# Nanobody substitutions against PTS system cellobiose-specific transporter subunit IIA

The nanobody covers a helical surface of its target, PTS system cellobiose-specific transporter subunit IIA. One part of that surface is a hydrophobic patch of phenylalanine, isoleucine and valine side chains, bordered by histidines. Another is polar, with several acidic residues and a lysine. All structures and outcomes described here are computed predictions, plausible but not verified by measurement.

Target sequence: MNEKIFEISFGIIGHAGDAKSTAHEALAEAKEGNFEKARELLKEASETLNKAHRFQTELIQAEASGEKTEMGVVLVHSQDHLMTTMNFLQLAKEFVDMYEFIFKKIG

Starting nanobody: EVQLVESGGGLVQPGGSLTLSCAASGFVSSILIIAWYRQAPGKKRELVAFIDNDDFTGYMDSVKGRFTISRDNAKNSVYLQMNSLRAEDTAVYYCAAGVRRVDSISWGQGTLVTVSS

Predicted starting complex, target first:
């Protein structure tokens, strides 16, 4: 069971990274004026990030059932990925709105 | 698509050392995280070590201090240095990757490590 925290952390890092890359792709589309595609990508990034959150939920449920949760460096690193990606996704949504506003005012 | 090819497995005495290699090819820029798994006969596959794109490394408790994962981006390769090998390290070792927009782990074919006198 100690191995479960290690595997949860691996899953969080992977899915959070995937979501972050998709959000970067959304910004690239917005820079080219492709705002509908950019928002589709942000929705995809949000769905991917939810997979990382599901691993987090597994951790909470294990603690509720009486299992120990060890706060090691690997788990802390995975939480850093999750939290920073969450914040980036919210900012990416604002940047898409900003690019669209600019394109409509300048173009 | 990403392909992973392991090498470096073999027979080694207890206390000995081996270096496993995982060569990645194809769309390697889509790789988010690389790991080594192992599977001993009659046991489930277990995560041994991983390295992410920030070069952060994680290890299972039983291999800490003995195994070191590293990456050479010029060769698109990841290595597992295994020192102080024990009989319980005997397993098929698999390279695995989390790949962008793919829900499942991408697996190599495996390389056998046998630790025996």

Numbering runs sequentially along each chain and follows no antibody scheme. In the starting model, binder Ile33, Ala35, Leu47, Phe50 and Ile105 gather around target Phe10. Of the binder's three variable loops, CDR1 lies along the helix bearing that residue, CDR2 reaches target Val74 and His77, and CDR3 crosses the polar region. Each variant is built on and compared with the parent, meaning the best design up to that point.

## Arg101His

In the Arg101His variant, the binder's predicted hold on the target is weaker. The parent's Arg101, in CDR3, forms salt bridges with target Glu25 and Glu44, and its backbone hydrogen-bonds to target Asp18. The variant cannot be placed reliably on the target, but histidine is shorter and mostly uncharged, so it probably cannot replace those bridges. Arg101 stays.

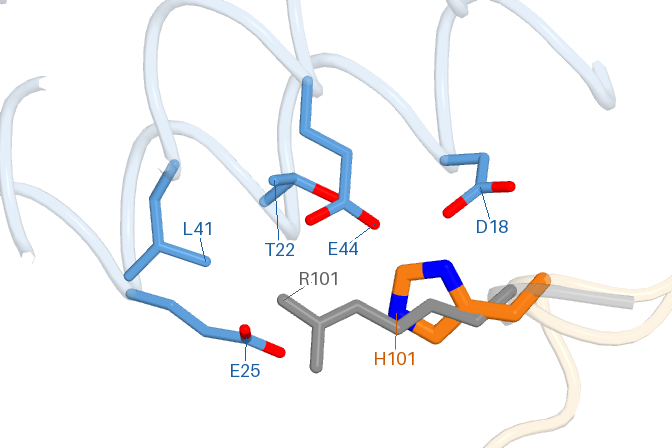
Arg101His, with the old side chain in gray, the new one in orange, and target Asp18, Thr22, Glu25, Leu41 and Glu44 in blue. These views use one predicted model apiece and draw its polar contacts as dashes; the text counts only contacts that most of the models share.

## Asp52Ser + Gly58Glu + Ile105Tyr

Against the parent, the Asp52Ser + Gly58Glu + Ile105Tyr variant loses on predicted affinity. In the parent's CDR2, Asp52 rests against target Ile13 and hydrogen-bonds to His77, while Gly58 grazes target Phe6 and Val74. Ile105 in CDR3 meets target Phe10. Serine may fall short of the histidine, and either larger side chain may crowd the hydrophobic patch. With no dependable structure, the loss cannot be assigned to any one substitution, and all are dropped.

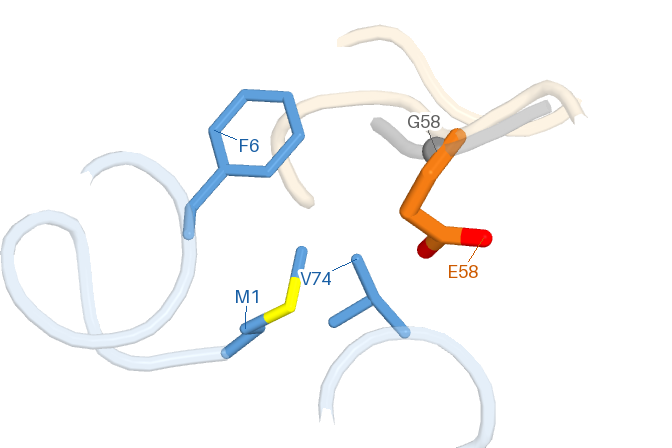
Gly58Glu with target Met1, Phe6 and Val74.

## Asp54Glu

As far as predicted binding goes, Asp54Glu is neutral. This CDR2 aspartate only brushes target His81, and the longer glutamate brushes His77 as well. Elsewhere, binder Arg100 loses its salt bridge to target Asp18 and hydrogen bond to Thr22, and binder Ile105 loses its packing against target Phe10, at no evident net cost. The parent keeps Asp54.

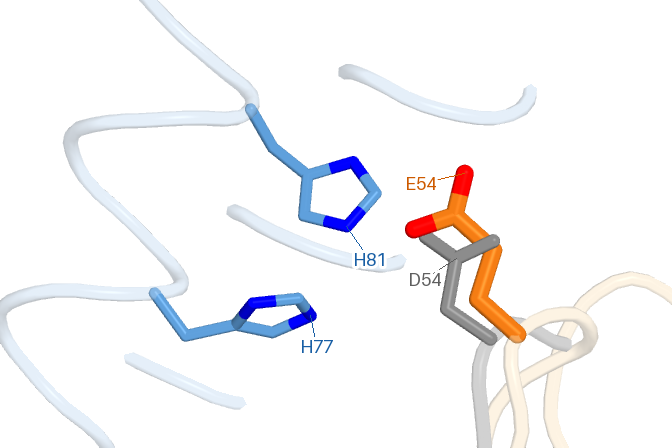
Asp54Glu with target His77 and His81.

## Ala35Tyr

With Ala35Tyr, the modelled hold on the target is much weaker. Ala35, in CDR1, sets its methyl group against target Phe10, among several other binder side chains. The variant's binding geometry is uncertain, but a likely explanation is that a tyrosine ring cannot fit in that space. Alanine is retained.

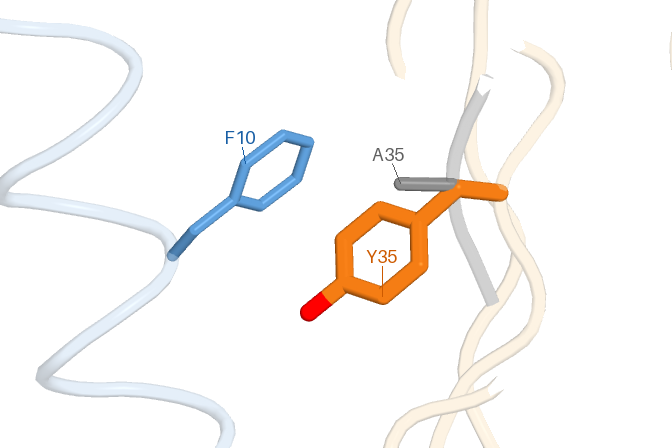
Ala35Tyr with target Phe10.

## Arg101Ala

Against the parent, Arg101Ala loses heavily on computed affinity. Alanine has neither the charge nor the reach to pair with target Glu25 and Glu44 as arginine does. No trustworthy complex emerges, so it is only an inference that histidine's smaller penalty reflects the bulk and polarity it retains. The substitution is discarded.

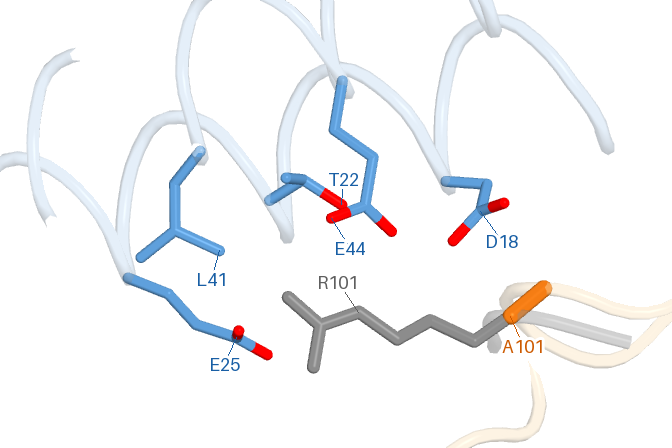
Arg101Ala with target Asp18, Thr22, Glu25, Leu41 and Glu44.

## Phe56Leu

For predicted binding, Phe56Leu is strongly detrimental. The Phe56 ring in CDR2 lies against target Val73, Val74 and His77, whereas the leucine variant has no well-defined position on the target. Since leucine is also hydrophobic, the loss suggests that this site favors the broad, flat face of an aromatic ring. Phe56 remains.

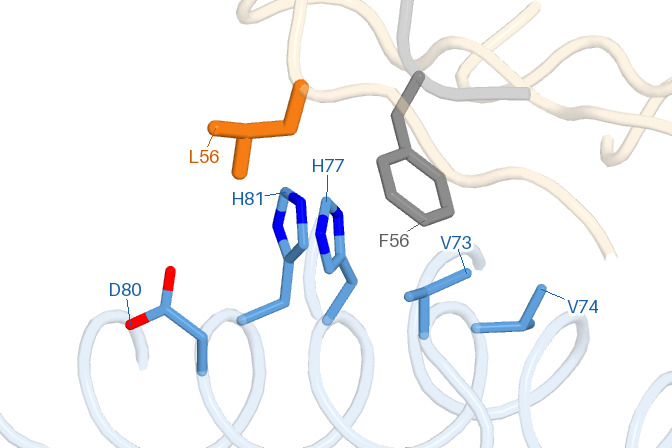
Phe56Leu with target Val73, Val74, His77, Asp80 and His81.

## Leu32Lys

In the Leu32Lys variant, the binder's hold is expected to be weaker. Leu32 in CDR1 covers target Gly17 and Asp18. Lysine could in principle pair with the aspartate, but there is no reliable model showing that it does. Glycine leaves a shallow spot on a helix, which a branched nonpolar side chain may fill better than a flexible charged one. Leucine stays.

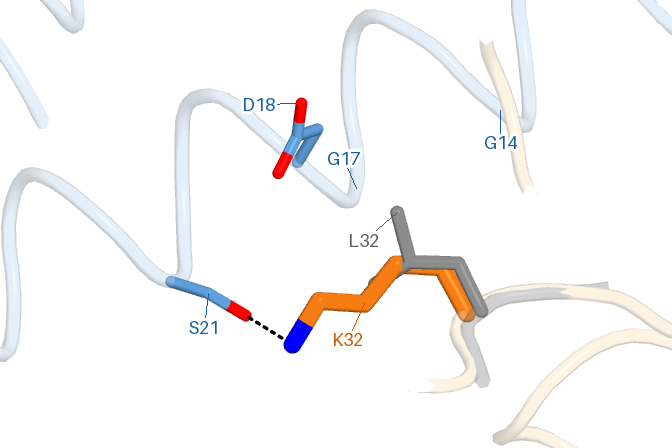
Leu32Lys with target Gly14, Gly17, Asp18 and Ser21.

## Thr57Trp

Compared with the parent, Thr57Trp loses on predicted affinity. Thr57 in CDR2 has no persistent contact with the target, and the variant's placement is unresolved, so contacts do not explain the result. The bulky indole might disturb the loop that presents binder Phe56. It is not carried forward.

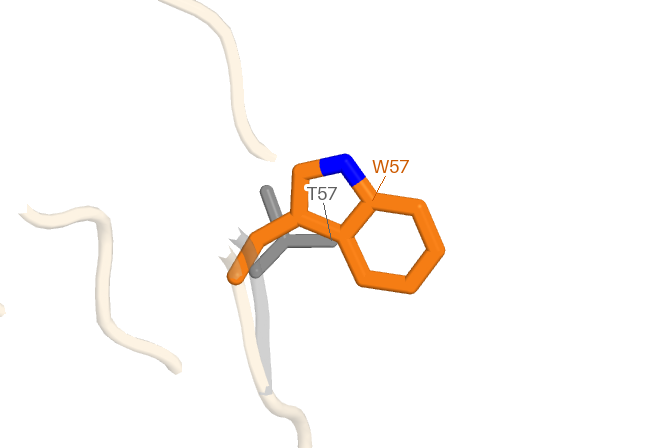
Thr57Trp, with no target residue near enough to be drawn.

## Ile105Leu

As far as modelled binding goes, Ile105Leu is highly beneficial. Both isomers at this CDR3 position press against target Phe10. Meanwhile, binder Asp52 loses its packing against target Ile13, and binder Arg100 loses its bonds to target Asp18 and Thr22, so the contacts do not account for the gain. Moving the side chain's branch point away from the backbone may ease the fit or relax the loop. This variant becomes the parent.

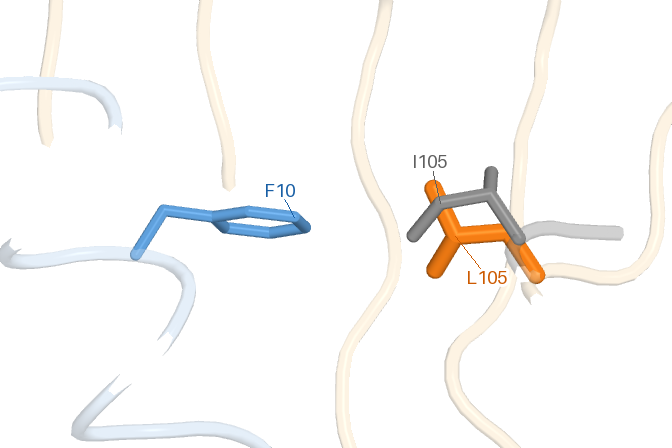
Ile105Leu with target Phe10.

## Asp52Tyr

In the Asp52Tyr variant, the predicted hold is much weaker. The parent's Asp52 hydrogen-bonds to target His77. Tyrosine replaces a compact carboxylate with a large neutral ring, which may both break that bond and crowd the site, although the variant's structure is too uncertain to tell. The parent is unchanged.

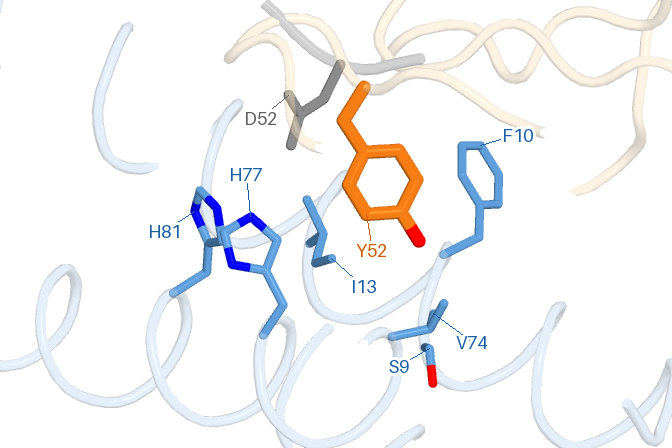
Asp52Tyr with target Ser9, Phe10, Ile13, Val74, His77 and His81.

## Asp52Glu

Against the parent, Asp52Glu wins on predicted affinity. Glutamate keeps the hydrogen bond to target His77, adds one to His81, and lies against Ile13 and His81. Its extra methylene apparently lets the same acidic group reach both histidines. The gain comes even though binder Leu32 and Ile33 lose their packing against target Gly17 and Ile13, respectively. The parent now carries Glu52 and Leu105.

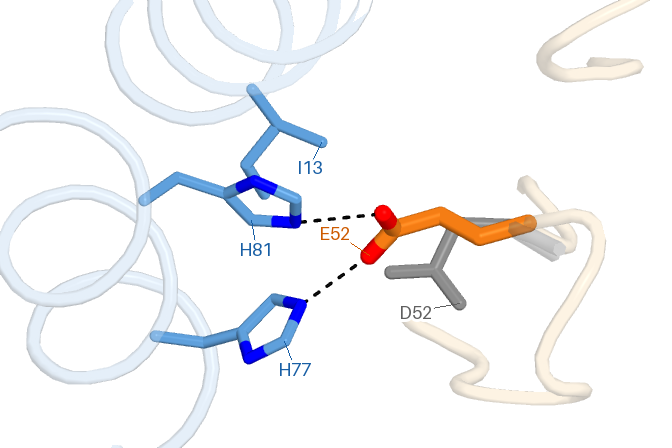
Asp52Glu with target Ile13, His77 and His81.

## Glu52Asn + Phe56Tyr + Arg101Lys

For computed binding, Glu52Asn + Phe56Tyr + Arg101Lys is detrimental. Asn52 loses the hydrogen bonds to the target histidines and only skims Ile13 and His81. Tyr56 keeps target Val74 and His77 but exchanges Val73 for Ile13. Lys101 preserves the backbone bond to target Asp18 and the bridges to Glu25 and Glu44, leaning on Glu44 instead of Thr22. Binder Arg100 also loses its packing against target Glu25. The missing histidine bonds are a plausible cause, but no substitution is isolated here, and none is kept.

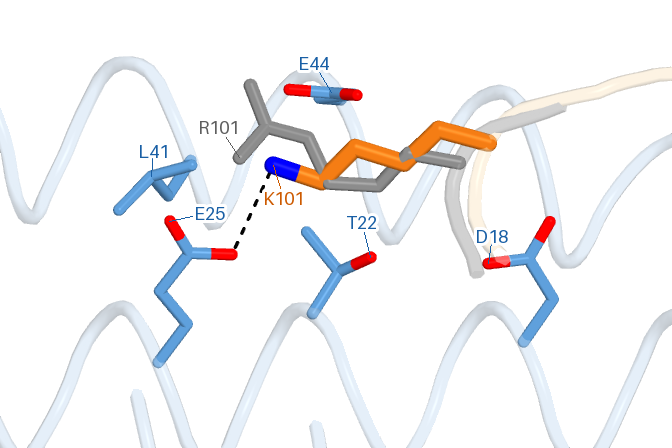
Arg101Lys with target Asp18, Thr22, Glu25, Leu41 and Glu44.

## Phe50Met + Glu52Lys + Phe56Tyr

With Phe50Met + Glu52Lys + Phe56Tyr, the binder's expected hold is much weaker. The parent's Phe50, in CDR2, spans target Phe6, Phe10, Ile13 and Val74, a surface that flexible methionine may cover less well. Lys52 reverses the charge beside the target histidines, and Tyr56 adds a hydroxyl near the target valines. Any of these could contribute, and the variant yields no credible binding arrangement to separate them. All are dropped.

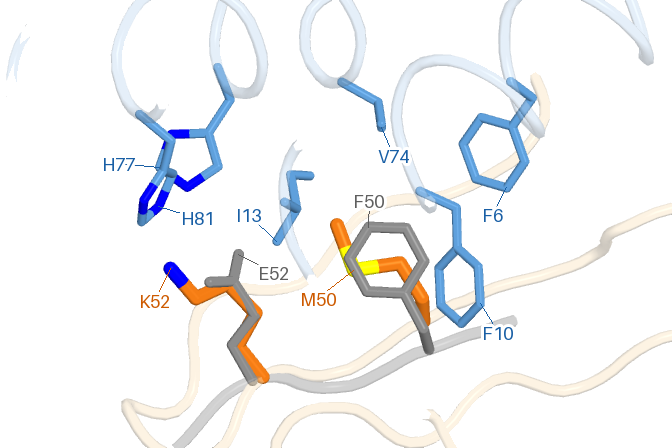
Phe50Met and Glu52Lys with target Phe6, Phe10, Ile13, Val74, His77 and His81.

## Tyr59Phe + Arg100Met + Asp103Glu

Against the parent, Tyr59Phe + Arg100Met + Asp103Glu ties on predicted affinity. Either ring at CDR2 position 59 makes only glancing contact with target Phe6. In CDR3, Met100 lies along target Ser21 and Glu25 as arginine does, but without the salt bridge to Glu25. Glu103 keeps the bridge to target Lys51 and adds packing against it. The charge at position 100 therefore looks dispensable, unless the other substitutions offset its loss. The parent stands.

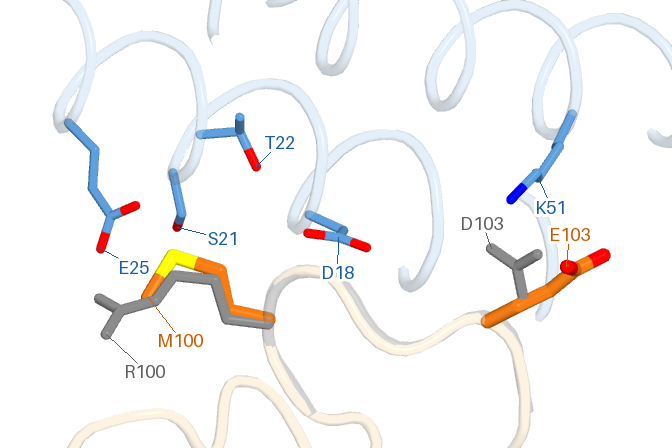
Arg100Met and Asp103Glu with target Asp18, Ser21, Thr22, Glu25 and Lys51.

## Tyr59Met

As far as predicted binding goes, Tyr59Met is neutral. Methionine, like tyrosine, just reaches target Phe6. The contact seems too marginal for an aromatic ring to matter, and Tyr59 is retained.

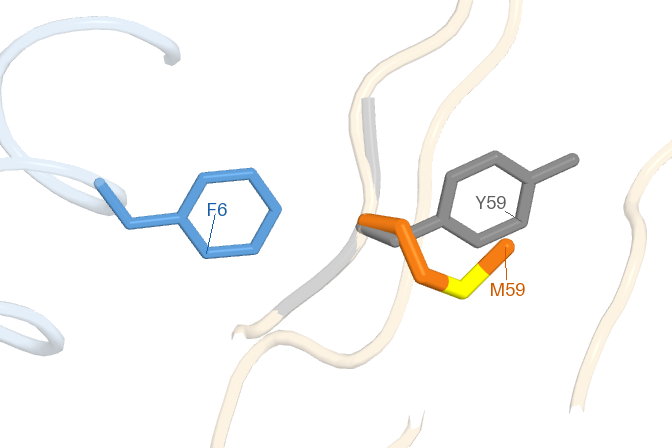
Tyr59Met with target Phe6.

## Ser29Phe

In the Ser29Phe variant, the modelled hold is essentially unchanged. Neither side chain at this CDR1 position engages the target consistently, so the added hydrophobic surface presumably finds no partner. Binder Arg100 loses its packing against target Ser21 without apparent penalty. Ser29 stays.

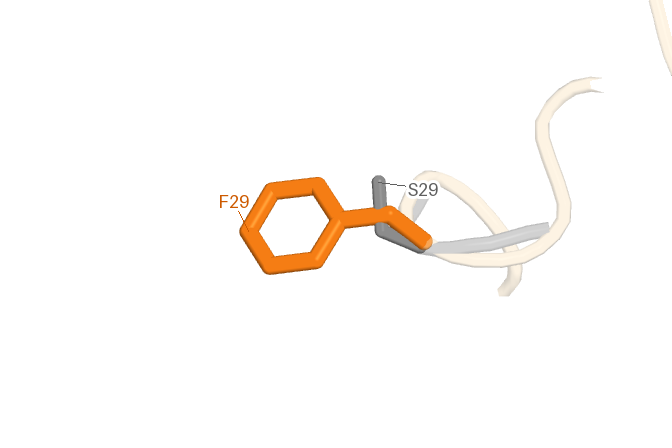
Ser29Phe, with no target residue close enough to be shown.

## Gly98Lys + Arg100Leu + Ser104Pro

Against the parent, Gly98Lys + Arg100Leu + Ser104Pro wins on computed affinity. All three lie in CDR3. Where Gly98 has no lasting contact, Lys98 extends over target Gly14 and Asp18 and forms a salt bridge with the aspartate. Leu100 gives up arginine's contact and bridge with target Glu25 and sits against Asp18 and Ser21. Pro104, like serine, does not engage the target, though it may stiffen the loop.

Elsewhere, binder Ile33 regains target Ile13, and binder Glu52 loses its packing against target His81 while keeping the hydrogen bond. The new salt bridge is an attractive explanation, but the gain can be credited only to the set. All three pass into the parent.

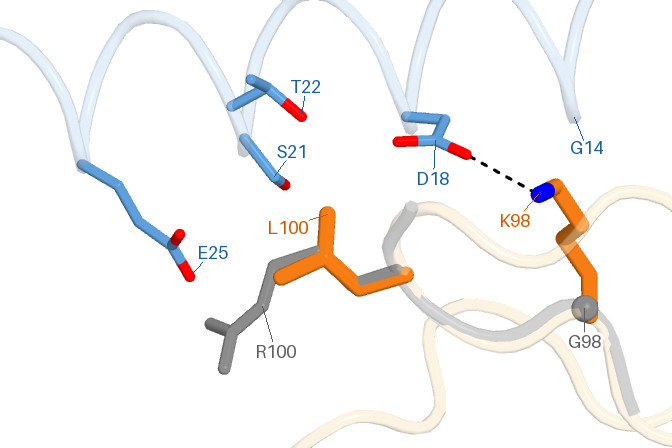
Arg100Leu and Gly98Lys with target Gly14, Asp18, Ser21, Thr22 and Glu25.

## Arg101Tyr

For predicted binding, Arg101Tyr is detrimental. Tyrosine retains the backbone hydrogen bond to target Asp18 and the contact with Thr22, but loses the salt bridges to Glu25 and Glu44. Because the other contacts survive, this supports the inference that positive charge matters at position 101. Arginine is kept.

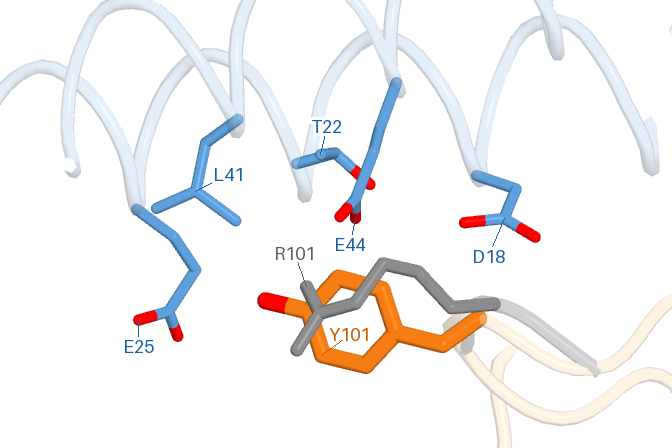
Arg101Tyr with target Asp18, Thr22, Glu25, Leu41 and Glu44.

## Asp52Glu + Gly98Lys + Arg100Leu + Ser104Pro + Ile105Leu

The best design of the series combines these five substitutions. Its predicted binding is much stronger than that of the starting nanobody, and its interface is modelled with confidence.

Final nanobody: EVQLVESGGGLVQPGGSLTLSCAASGFVSSILIIAWYRQAPGKKRELVAFIENDDFTGYMDSVKGRFTISRDNAKNSVYLQMNSLRAEDTAVYYCAAKVLRVDPLSWGQGTLVTVSS

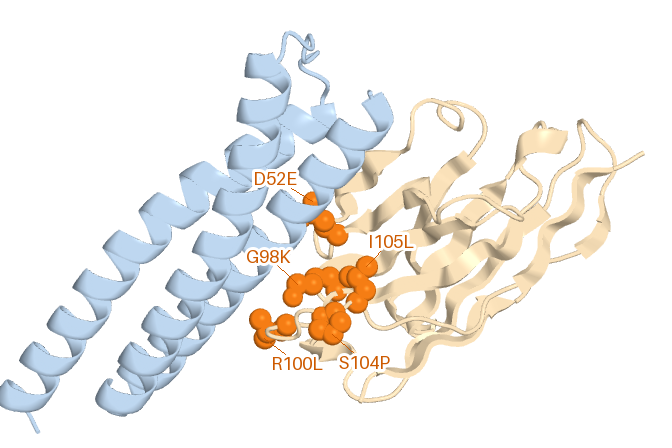
The whole final complex, with the target in pale blue, the binder in pale orange, and side chains that differ from the start as orange spheres.

## What the target wants from a binder

On the hydrophobic patch, the predictions favor closely fitted nonpolar side chains. Binder Ile33, Ala35, Leu47 and Phe50 surround target Phe10, binder Met60 covers target Glu3 and Phe6, and binder Phe56 lies over target Val73, Val74 and His77. Position 35 appears to need a small residue and position 56 an aromatic one. Leucine is strongly preferred to isoleucine at 105, although its contact with target Phe10 is not among those evident in the final model.

On the polar surface, the predictions favor glutamate at binder position 52 to reach target His77 and His81, and arginine at 101 to bridge target Glu25 and Glu44. Either acidic residue at binder position 103 pairs with target Lys51. Binder Lys98 and Leu100, both against target Asp18, are favored as a group with Pro104. Framework Glu46 of the binder sits near the like-charged target Glu3, a possible repulsion that no variant tests.

The models argue against bulky rings at binder positions 35, 52 and 57, lysine at 32, leucine at 56 and uncharged residues at 101. The substitutions tried at the peripheral positions 29, 54 and 59 make little difference to predicted affinity.